# Point mutations in a minibinder against an ArsR family regulator

The target is a DNA-binding transcriptional regulator of the ArsR family, from Actinomycetes.

Target sequence: MSTCQHGGVDTHTTDAAPPPPTAAVPPDVELAHAVDVLRLLADRTRLAVLAMLDGTEMSVTAIAEALDRPVPAVSQHLARLRAGRLVTARRDGTTVWYGQPDEHVAALVTNVLQHTEHALYETPPHHRTG

The site comprises a helical stretch of the target with its neighbouring loops and strands, and the binder is a 76-residue minibinder.

Starting binder: QRRRYSLEDLQESADALERLADRIERGEELDEEAEVLRIWLEEQGEAFSRAGLADAFFRMRDASVSEEGALRPALQ

A model of the two together, with the target as the first chain:
Amino acid sequence: MSTCQHGGVDTHTTDAAPPPPTAAVPPDVELAHAVDVLRLLADRTRLAVLAMLDGTEMSVTAIAEALDRPVPAVSQHLARLRAGRLVTARRDGTTVWYGQPDEHVAALVTNVLQHTEHALYETPPHHRTG
Amino acid sequence: QRRRYSLEDLQESADALERLADRIERGEELDEEAEVLRIWLEEQGEAFSRAGLADAFFRMRDASVSEEGALRPALQ
């Protein structure tokens, strides 16, 4: 007996059939997050880091050595990637091991690099100078 | 002209190390990225302080200049 509000509420349930299978617009929050991920990937160093982490874990020193870049500069890129959840960081004693979080990140990076590789090696019919 | 590190990499490094030095002096709790730099600094044999960070940076910058100078006659 705790409800004091009395409104004339008509319950009307429309028997909604599922919509036909068509392209659905993802929720706006999901699109915003996807754009943030793409912005993190729009960097040569961050793409290279992610590609190197495919199927393995690496310390910052190993990553910096492979890129021939100083550790502090690489560390900032790793921090941005971790904040965006595109890498994981696992401490084991005195070493922090970076890796990819899941197979979806690996597939995303692979697809981007392979698509651009195909474009570079298969010149479009109208891409010529002359 | 060859450099060990690009000027952009050196600037990014200086910025990262300066921010860490500020955090150390404020007594802030350090996250994993700061821990990575602490480990790197320890490998450089430098103290975990602004002075140690500066020394590590200038050694890194000097190596970039020294490598350029050492290669200068052969590469030009």
């Amino acid at each position: 007996m705790s409800t004091c509000q009395h409104g004339g509420v008509d319950t009307h349930t429309t028997d909604a059939a599922p919509p036909p299978p068509t392209a659905a617009v993802p929720p706006d929050v999901e699109l915003a997050h996807a754009v943030d991920v793409l912005r993190l990937l729009a960097d040569r160093t961050r793409l290279a880091v992610l590609a190197m982490l495919d199927g393995t874990e690496m310390s910052v020193t190993a990553i910096a050595e492979a890129l021939d870049r100083p550790v502090p500069a690489v560390s900032q890129h790793l921090a941005r990637l971790r904040a965006g959840r595109l890498v994981t960081a696992r401490r084991d004693g005195t070493t922090v091991w970076y890796g990819q979080p899941d197979e979806h990140v690996a597939a995303l990076v692979t697809n981007v690099l392979q698509h651009t590789e195909h474009a570079l090696y298969e010149t479009p019919p109208h891409h010529r100078t002359g | 002209q060859r450099r060990r590190y690009s000027l952009e990499d050196l600037q990014e490094s200086a910025d990262a190390l300066e921010r860490l030095a500020d955090r150390i002096e404020r007594g802030e709790e350090l996250d994993e990225e700061a821990e990575v730099l602490r480990i790197w600094l320890e490998e450089q044999g430098e103290a975990f302080s602004r002075a140690g960070l500066a020394d590590a940076f200038f050694r890194m910058r000097d190596a970039s200049v020294s490598e350029e100078g050492a290669l200068r006659p052969a590469l030009q």

At the start, binder residues Y5, D9 and M60 gather around target P70, while binder S13, L17, L37 and W40 surround target P72. Binder V36 rests against target V60 and S75.

Nothing here is measured: all structures and effects on binding are computed. Each variant carries one binder mutation and is compared with the parent, the best design up to that point.

## Variant 1: E32V

Predicted affinity for the E32V variant goes down sharply. In the parent, E32 in binder helix 2 only grazes target R82 and A89, yet with valine the binder cannot be placed reliably. Such light contact does not explain the loss, although removing a negative charge near an arginine may contribute.

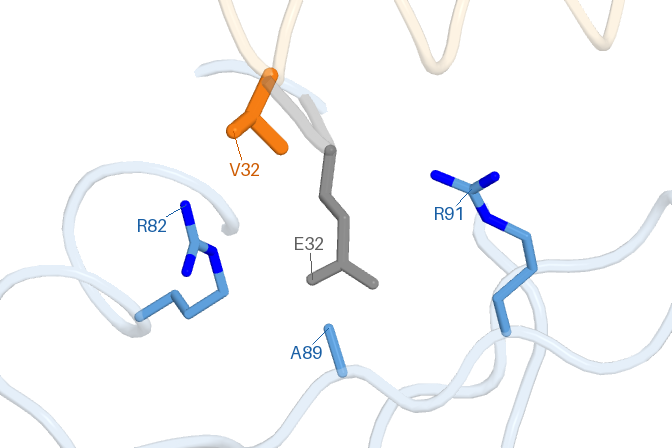
E32V laid onto the parent's pose, with the old side chain gray, the new one orange, and target R82, A89 and R91 blue. Throughout, dashed lines are the polar contacts of just the one model drawn; the text goes by what most predictions agree on, which may be fewer bonds.

## Variant 2: E33P

With E33P, modelled binding to the target drops steeply. E33, also in binder helix 2, makes marginal contact with target S75 and A79, and the proline variant has no dependable binding mode. Proline lacks a backbone amide hydrogen and restricts the chain, so it may distort this part of the helix.

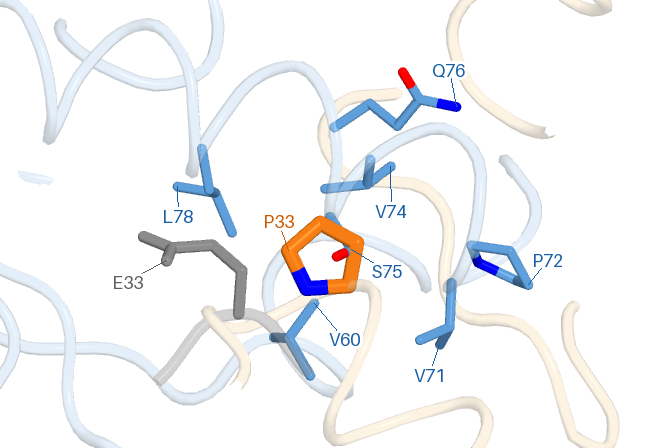
E33P laid onto the parent's pose, near target V60, P72, S75, Q76 and L78.

## Variant 3: Y5Q

The Y5Q mutation severely compromises predicted affinity for the target. Y5 lies in a binder loop against target R69 and P70, whereas glutamine yields no convincing complex. An aromatic ring offers a broad face to proline and arginine, which a flexible amide probably cannot replace.

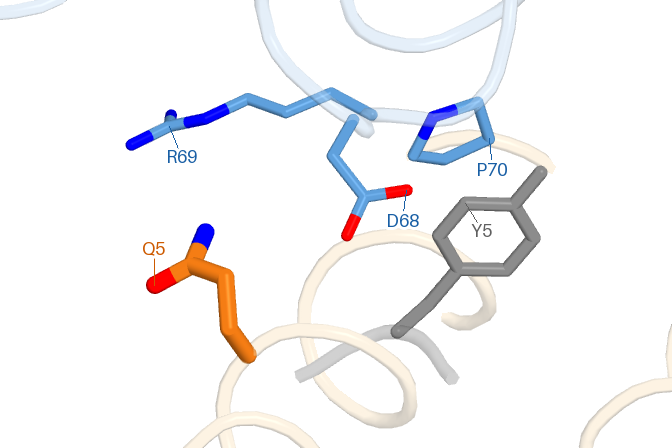
Y5Q laid onto the parent's pose, beside target D68, R69 and P70.

## Variant 4: L37F

Computed affinity for the L37F variant goes down. Both side chains reach from binder helix 2 to target P72 and S75. Elsewhere, binder I39 gains contact with target T94, and binder S13 loses its hydrogen bond to the backbone of target A73. The larger ring may shift an interface that leucine already fits.

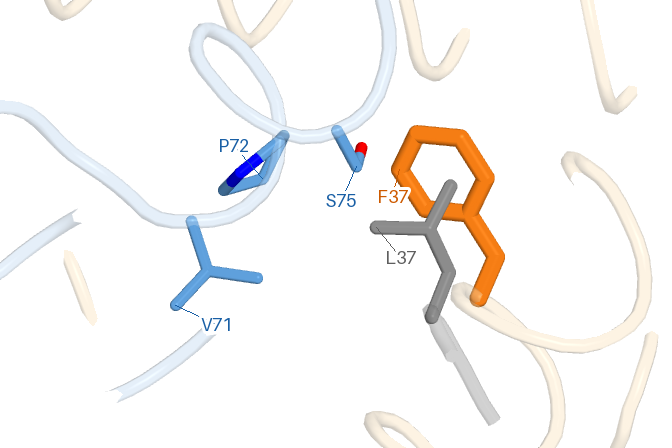
L37F with target V71, P72 and S75.

## Variant 5: V36T

Given V36T, predicted binding stays about level. Threonine in binder helix 2 keeps valine's contact with target V60, gives up target S75 and donates or accepts a hydrogen bond with target Y98. Binder I39 picks up target T94 and T95, while the bond from binder S13 to target A73 disappears. Threonine's valine-like shape probably explains the tolerance. The mutation is not carried forward.

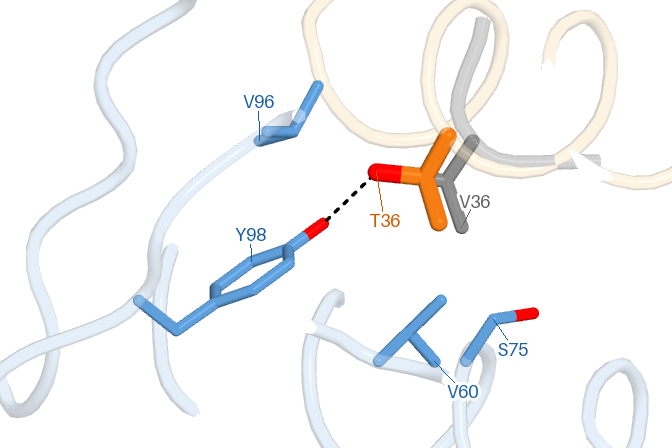
V36T with target V60, S75, V96 and Y98.

## Variant 6: E33K

The E33K mutation is predicted to weaken affinity greatly. Glutamate sits at the edge of target S75 and A79, but with lysine the binder docks differently and the new side chain meets target A119. A positive charge may be unwelcome at the original site, close to target R82.

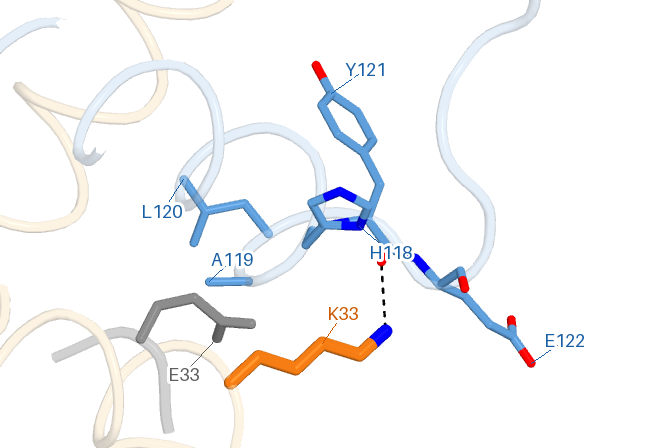
E33K with the parent laid onto the new pose, beside target H118 through E122.

## Variant 7: D9K

Predicted affinity for the D9K variant falls far below the parent's. D9 in binder helix 1 lies against target R69 and P70 and forms a salt bridge with that arginine. Lysine instead touches target E117 in a different binding mode, plausibly because the charge reversal turns attraction to R69 into repulsion.

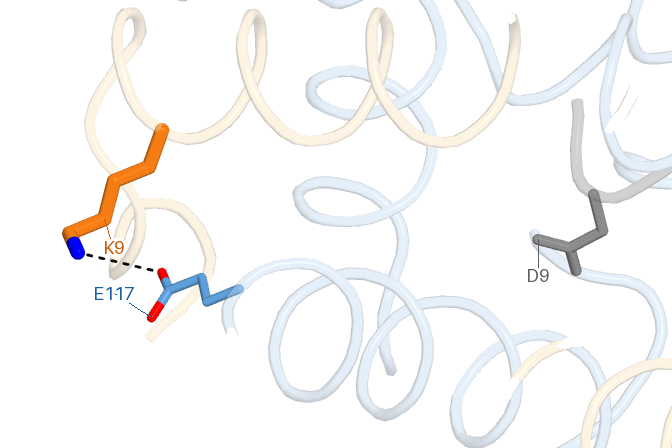
D9K with the parent laid onto the new pose, beside target E117.

## Variant 8: S13F

With S13F, computed binding drops sharply. S13 in binder helix 1 contacts target P72 and hydrogen bonds to the backbone of target A73. Phenylalanine keeps only the P72 contact, while binder E32 settles against target A89. Since V36T loses the same hydrogen bond without evident cost, bulk is the likelier problem.

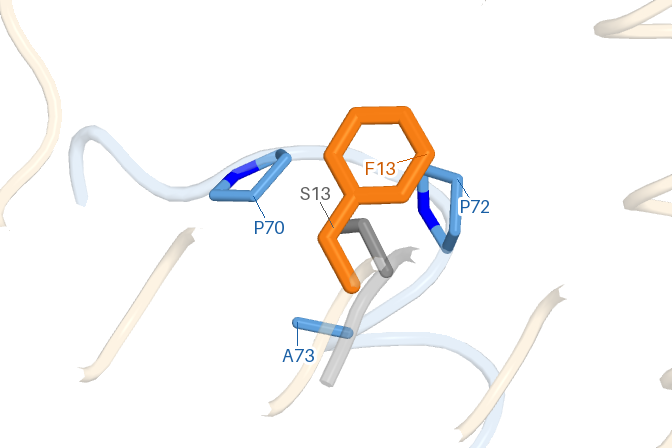
S13F with target P70, P72 and A73.

## Variant 9: E33D

The E33D mutation boosts predicted affinity for the target. Where glutamate only skims target S75 and A79, aspartate sits against target A79 and R82, forms a salt bridge with R82 and hydrogen bonds to target Y98. Binder D31 also pairs with target R82, binder E32 contacts target A89, and binder E12 hydrogen bonds to target H77.

Aspartate carries the same charge on a side chain one methylene shorter, which appears to position the carboxylate better and let its neighbours approach. This variant becomes the parent.

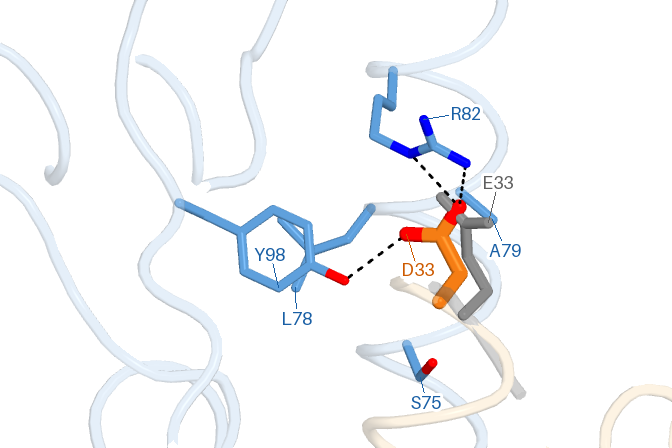
E33D with target S75, L78, A79, R82 and Y98.

## Variant 10: D31L

Modelled affinity for the D31L variant goes down steeply. D31, in the binder loop before helix 2, forms a salt bridge with target R82. Leucine finds no consistent partner and the binder adopts another orientation, suggesting that the charge pair helps hold it in place.

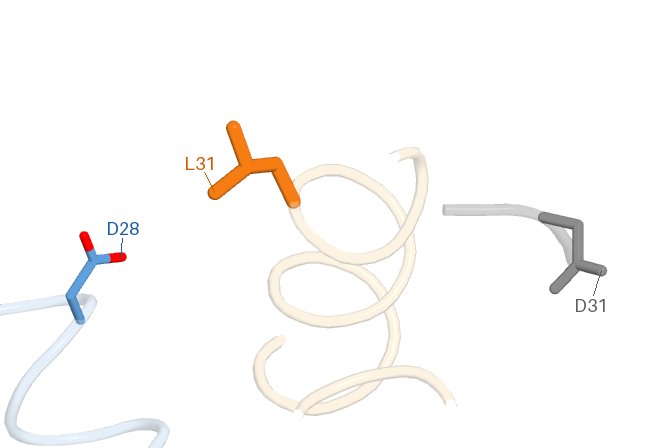
D31L with the parent laid onto the new pose, near target D28.

## Variant 11: D33V

Given D33V, expected binding drops by a wide margin. Binder D33 engages target A79, R82 and Y98, whereas valine leaves the binder without a well-defined position. Valine is also short but can form neither the salt bridge nor the side-chain hydrogen bond, so aspartate's advantage seems to require its carboxylate as well as its length.

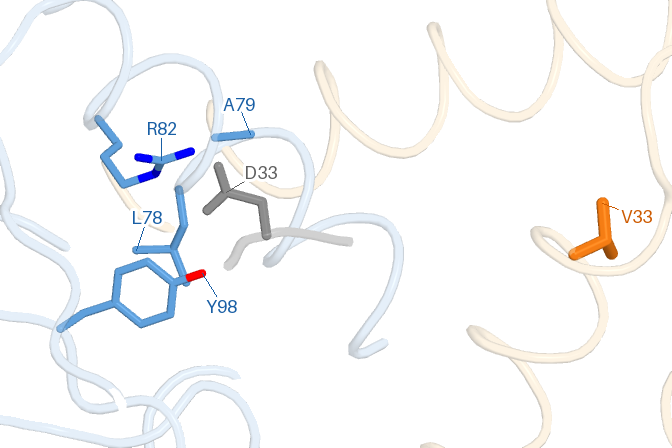
D33V laid onto the parent's pose, with target L78, A79, R82 and Y98.

## Variant 12: D31Y

The D31Y mutation severely compromises computed affinity. The salt bridge to target R82 is lost, tyrosine makes no lasting contact, and the binding mode changes. That leucine and tyrosine fare alike points to a need for negative charge in this binder loop.

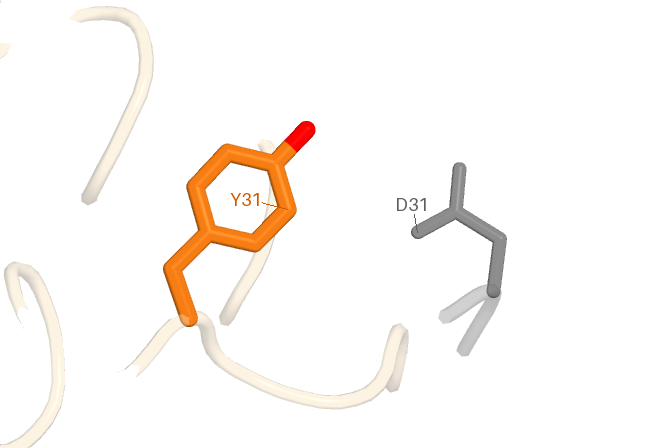
D31Y with the parent laid onto the new pose and no target residue close enough to draw.

## Variant 13: V36Y

Predicted affinity for the V36Y variant falls sharply. In the current parent, binder V36 nestles among target V60, V96 and Y98. Tyrosine retains V60 and V96 and hydrogen bonds to target T61, but no longer contacts Y98. Binder D33 and E35 also lose their packing against target R82 and R91, respectively. The large ring probably displaces helix 2, at a cost the new bond cannot offset.

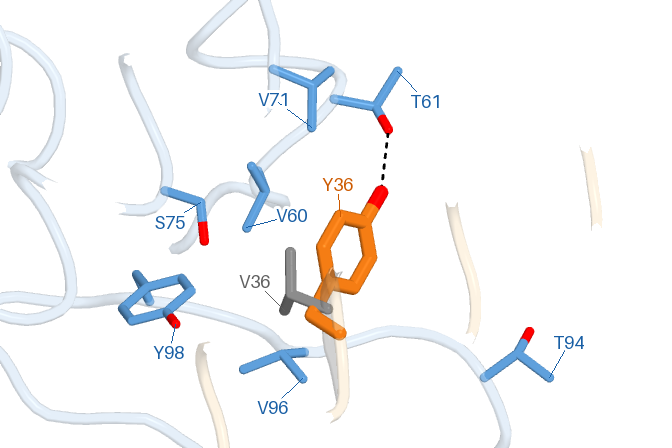
V36Y with target V60, T61, V96 and Y98.

## Variant 14: S13F

With S13F on the current parent, modelled binding again drops steeply. Serine's contact with target P72 and bond to target A73 give way to a glancing approach to target A73 and Q76. Binder E12 also loses its hold on target A73 and H77, consistent with a bulky group pushing helix 1 away.

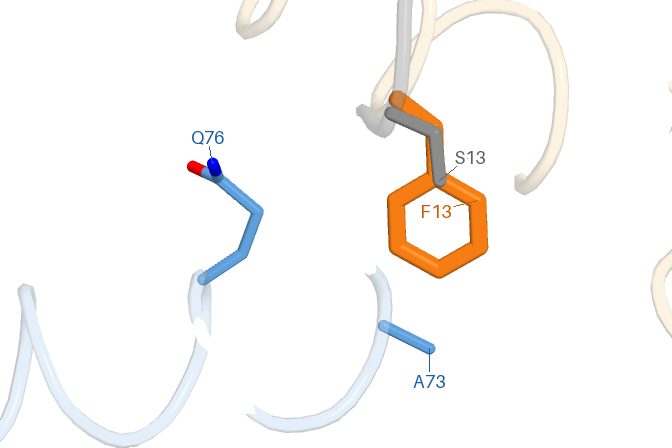
S13F with the parent laid onto the new pose, beside target A73 and Q76.

## Variant 15: L17I

The L17I mutation largely spares predicted affinity. Either isomer reaches target P72 from binder helix 1, so the exact branching seems unimportant. A salt bridge between binder R3 and target D68 disappears without evident penalty. The parent keeps leucine.

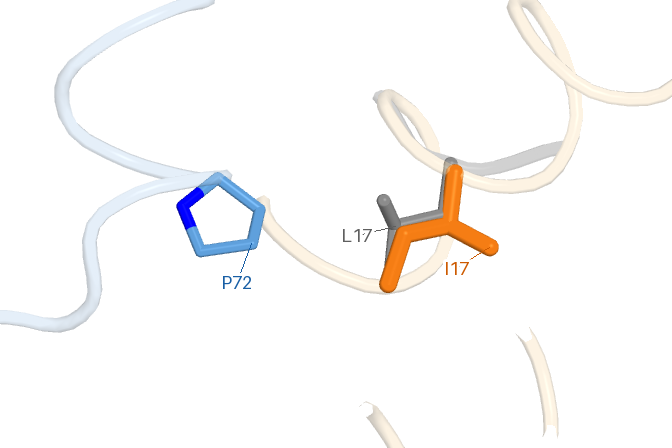
L17I with target P72.

## Variant 16: S13R

Computed affinity for the S13R variant goes down greatly. Binder S13 fits against target P72 and A73, but arginine gives no reliable arrangement of the complex. Arginine and phenylalanine differ in chemistry and share large size, supporting the inference that space here is limited.

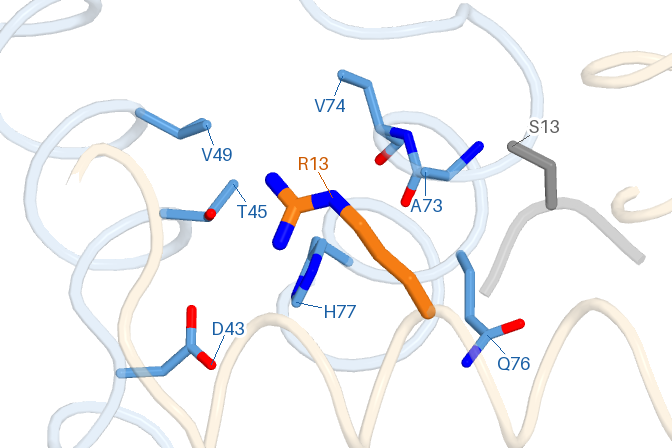
S13R laid onto the parent's pose, near target D43, A73, V74, Q76 and H77.

## Variant 17: L37F

Given L37F on the current parent, predicted binding drops. Phenylalanine again preserves leucine's contacts with target P72 and S75. Binder I39 gains target T95, while binder E12 loses its contact with target A73 and its hydrogen bond to target H77. In both backgrounds, the added bulk seems to disturb how helix 1 meets the target.

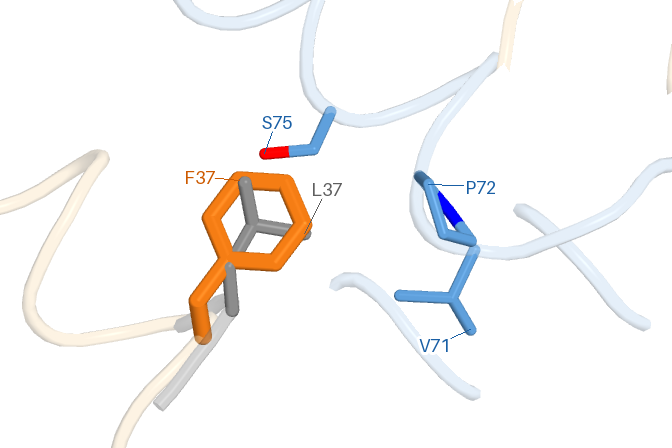
L37F with target V71, P72 and S75.

## Variant 18: E35Y

The E35Y mutation boosts modelled affinity for the target. E35 in binder helix 2 lies against target R91 and forms a salt bridge with it. Tyrosine gives up the charge pair but stays against R91, extends over target T94 and V96, and hydrogen bonds to the backbone of target G93. The backbone of binder D33 also gains a hydrogen bond to target S75. A broad ring with a polar tip appears to suit this strand and loop surface better than a carboxylate. The mutation is kept.

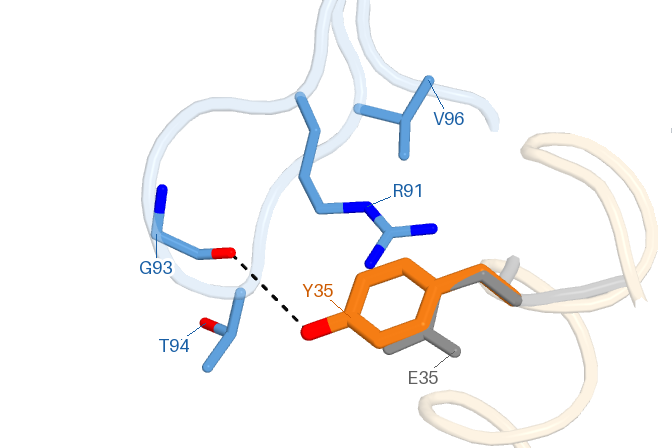
E35Y with target R91, G93, T94 and V96.

## The resulting design

The best design overall combines E33D and E35Y. It is predicted to bind far better than the starting binder, and its interface is modelled with confidence.

Final binder: QRRRYSLEDLQESADALERLADRIERGEELDEDAYVLRIWLEEQGEAFSRAGLADAFFRMRDASVSEEGALRPALQ

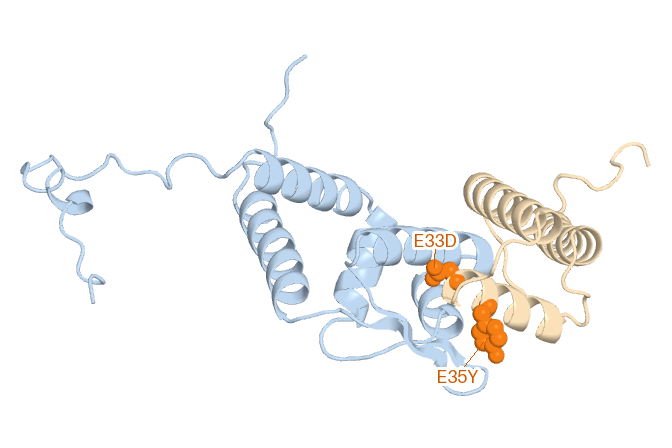
The whole final complex, with the target pale blue, the binder pale orange, and the side chains introduced by E33D and E35Y as orange spheres.

## What the target wants from a binder

The predictions favor an acidic cluster facing target R82, formed by binder D31, E32 and D33. Every non-acidic replacement tried there is very costly. At binder position 33, aspartate is preferred to glutamate and also bonds to target Y98. A salt bridge is not always the best option, however: at binder position 35, tyrosine spread across target R91, T94 and V96 is favored over glutamate.

Around target R69 and P70, the predictions favor an aromatic residue at binder position 5 and an acid at position 9. Target P72 is best matched by a small side chain at binder position 13, leucine or isoleucine at 17, and leucine rather than phenylalanine at 37. Binder position 36, facing target V60, suits a compact branched residue such as valine or, in the starting background, threonine. Binder W40 and M60 also cover the target prolines, but alternatives to them are untested.

The changes to avoid, on these predictions, are positive charge at binder positions 9 and 33, proline at 33, loss of the ring at 5 or the acids at 31 to 33, and added bulk at 13, 36 and 37, even where it creates a new contact.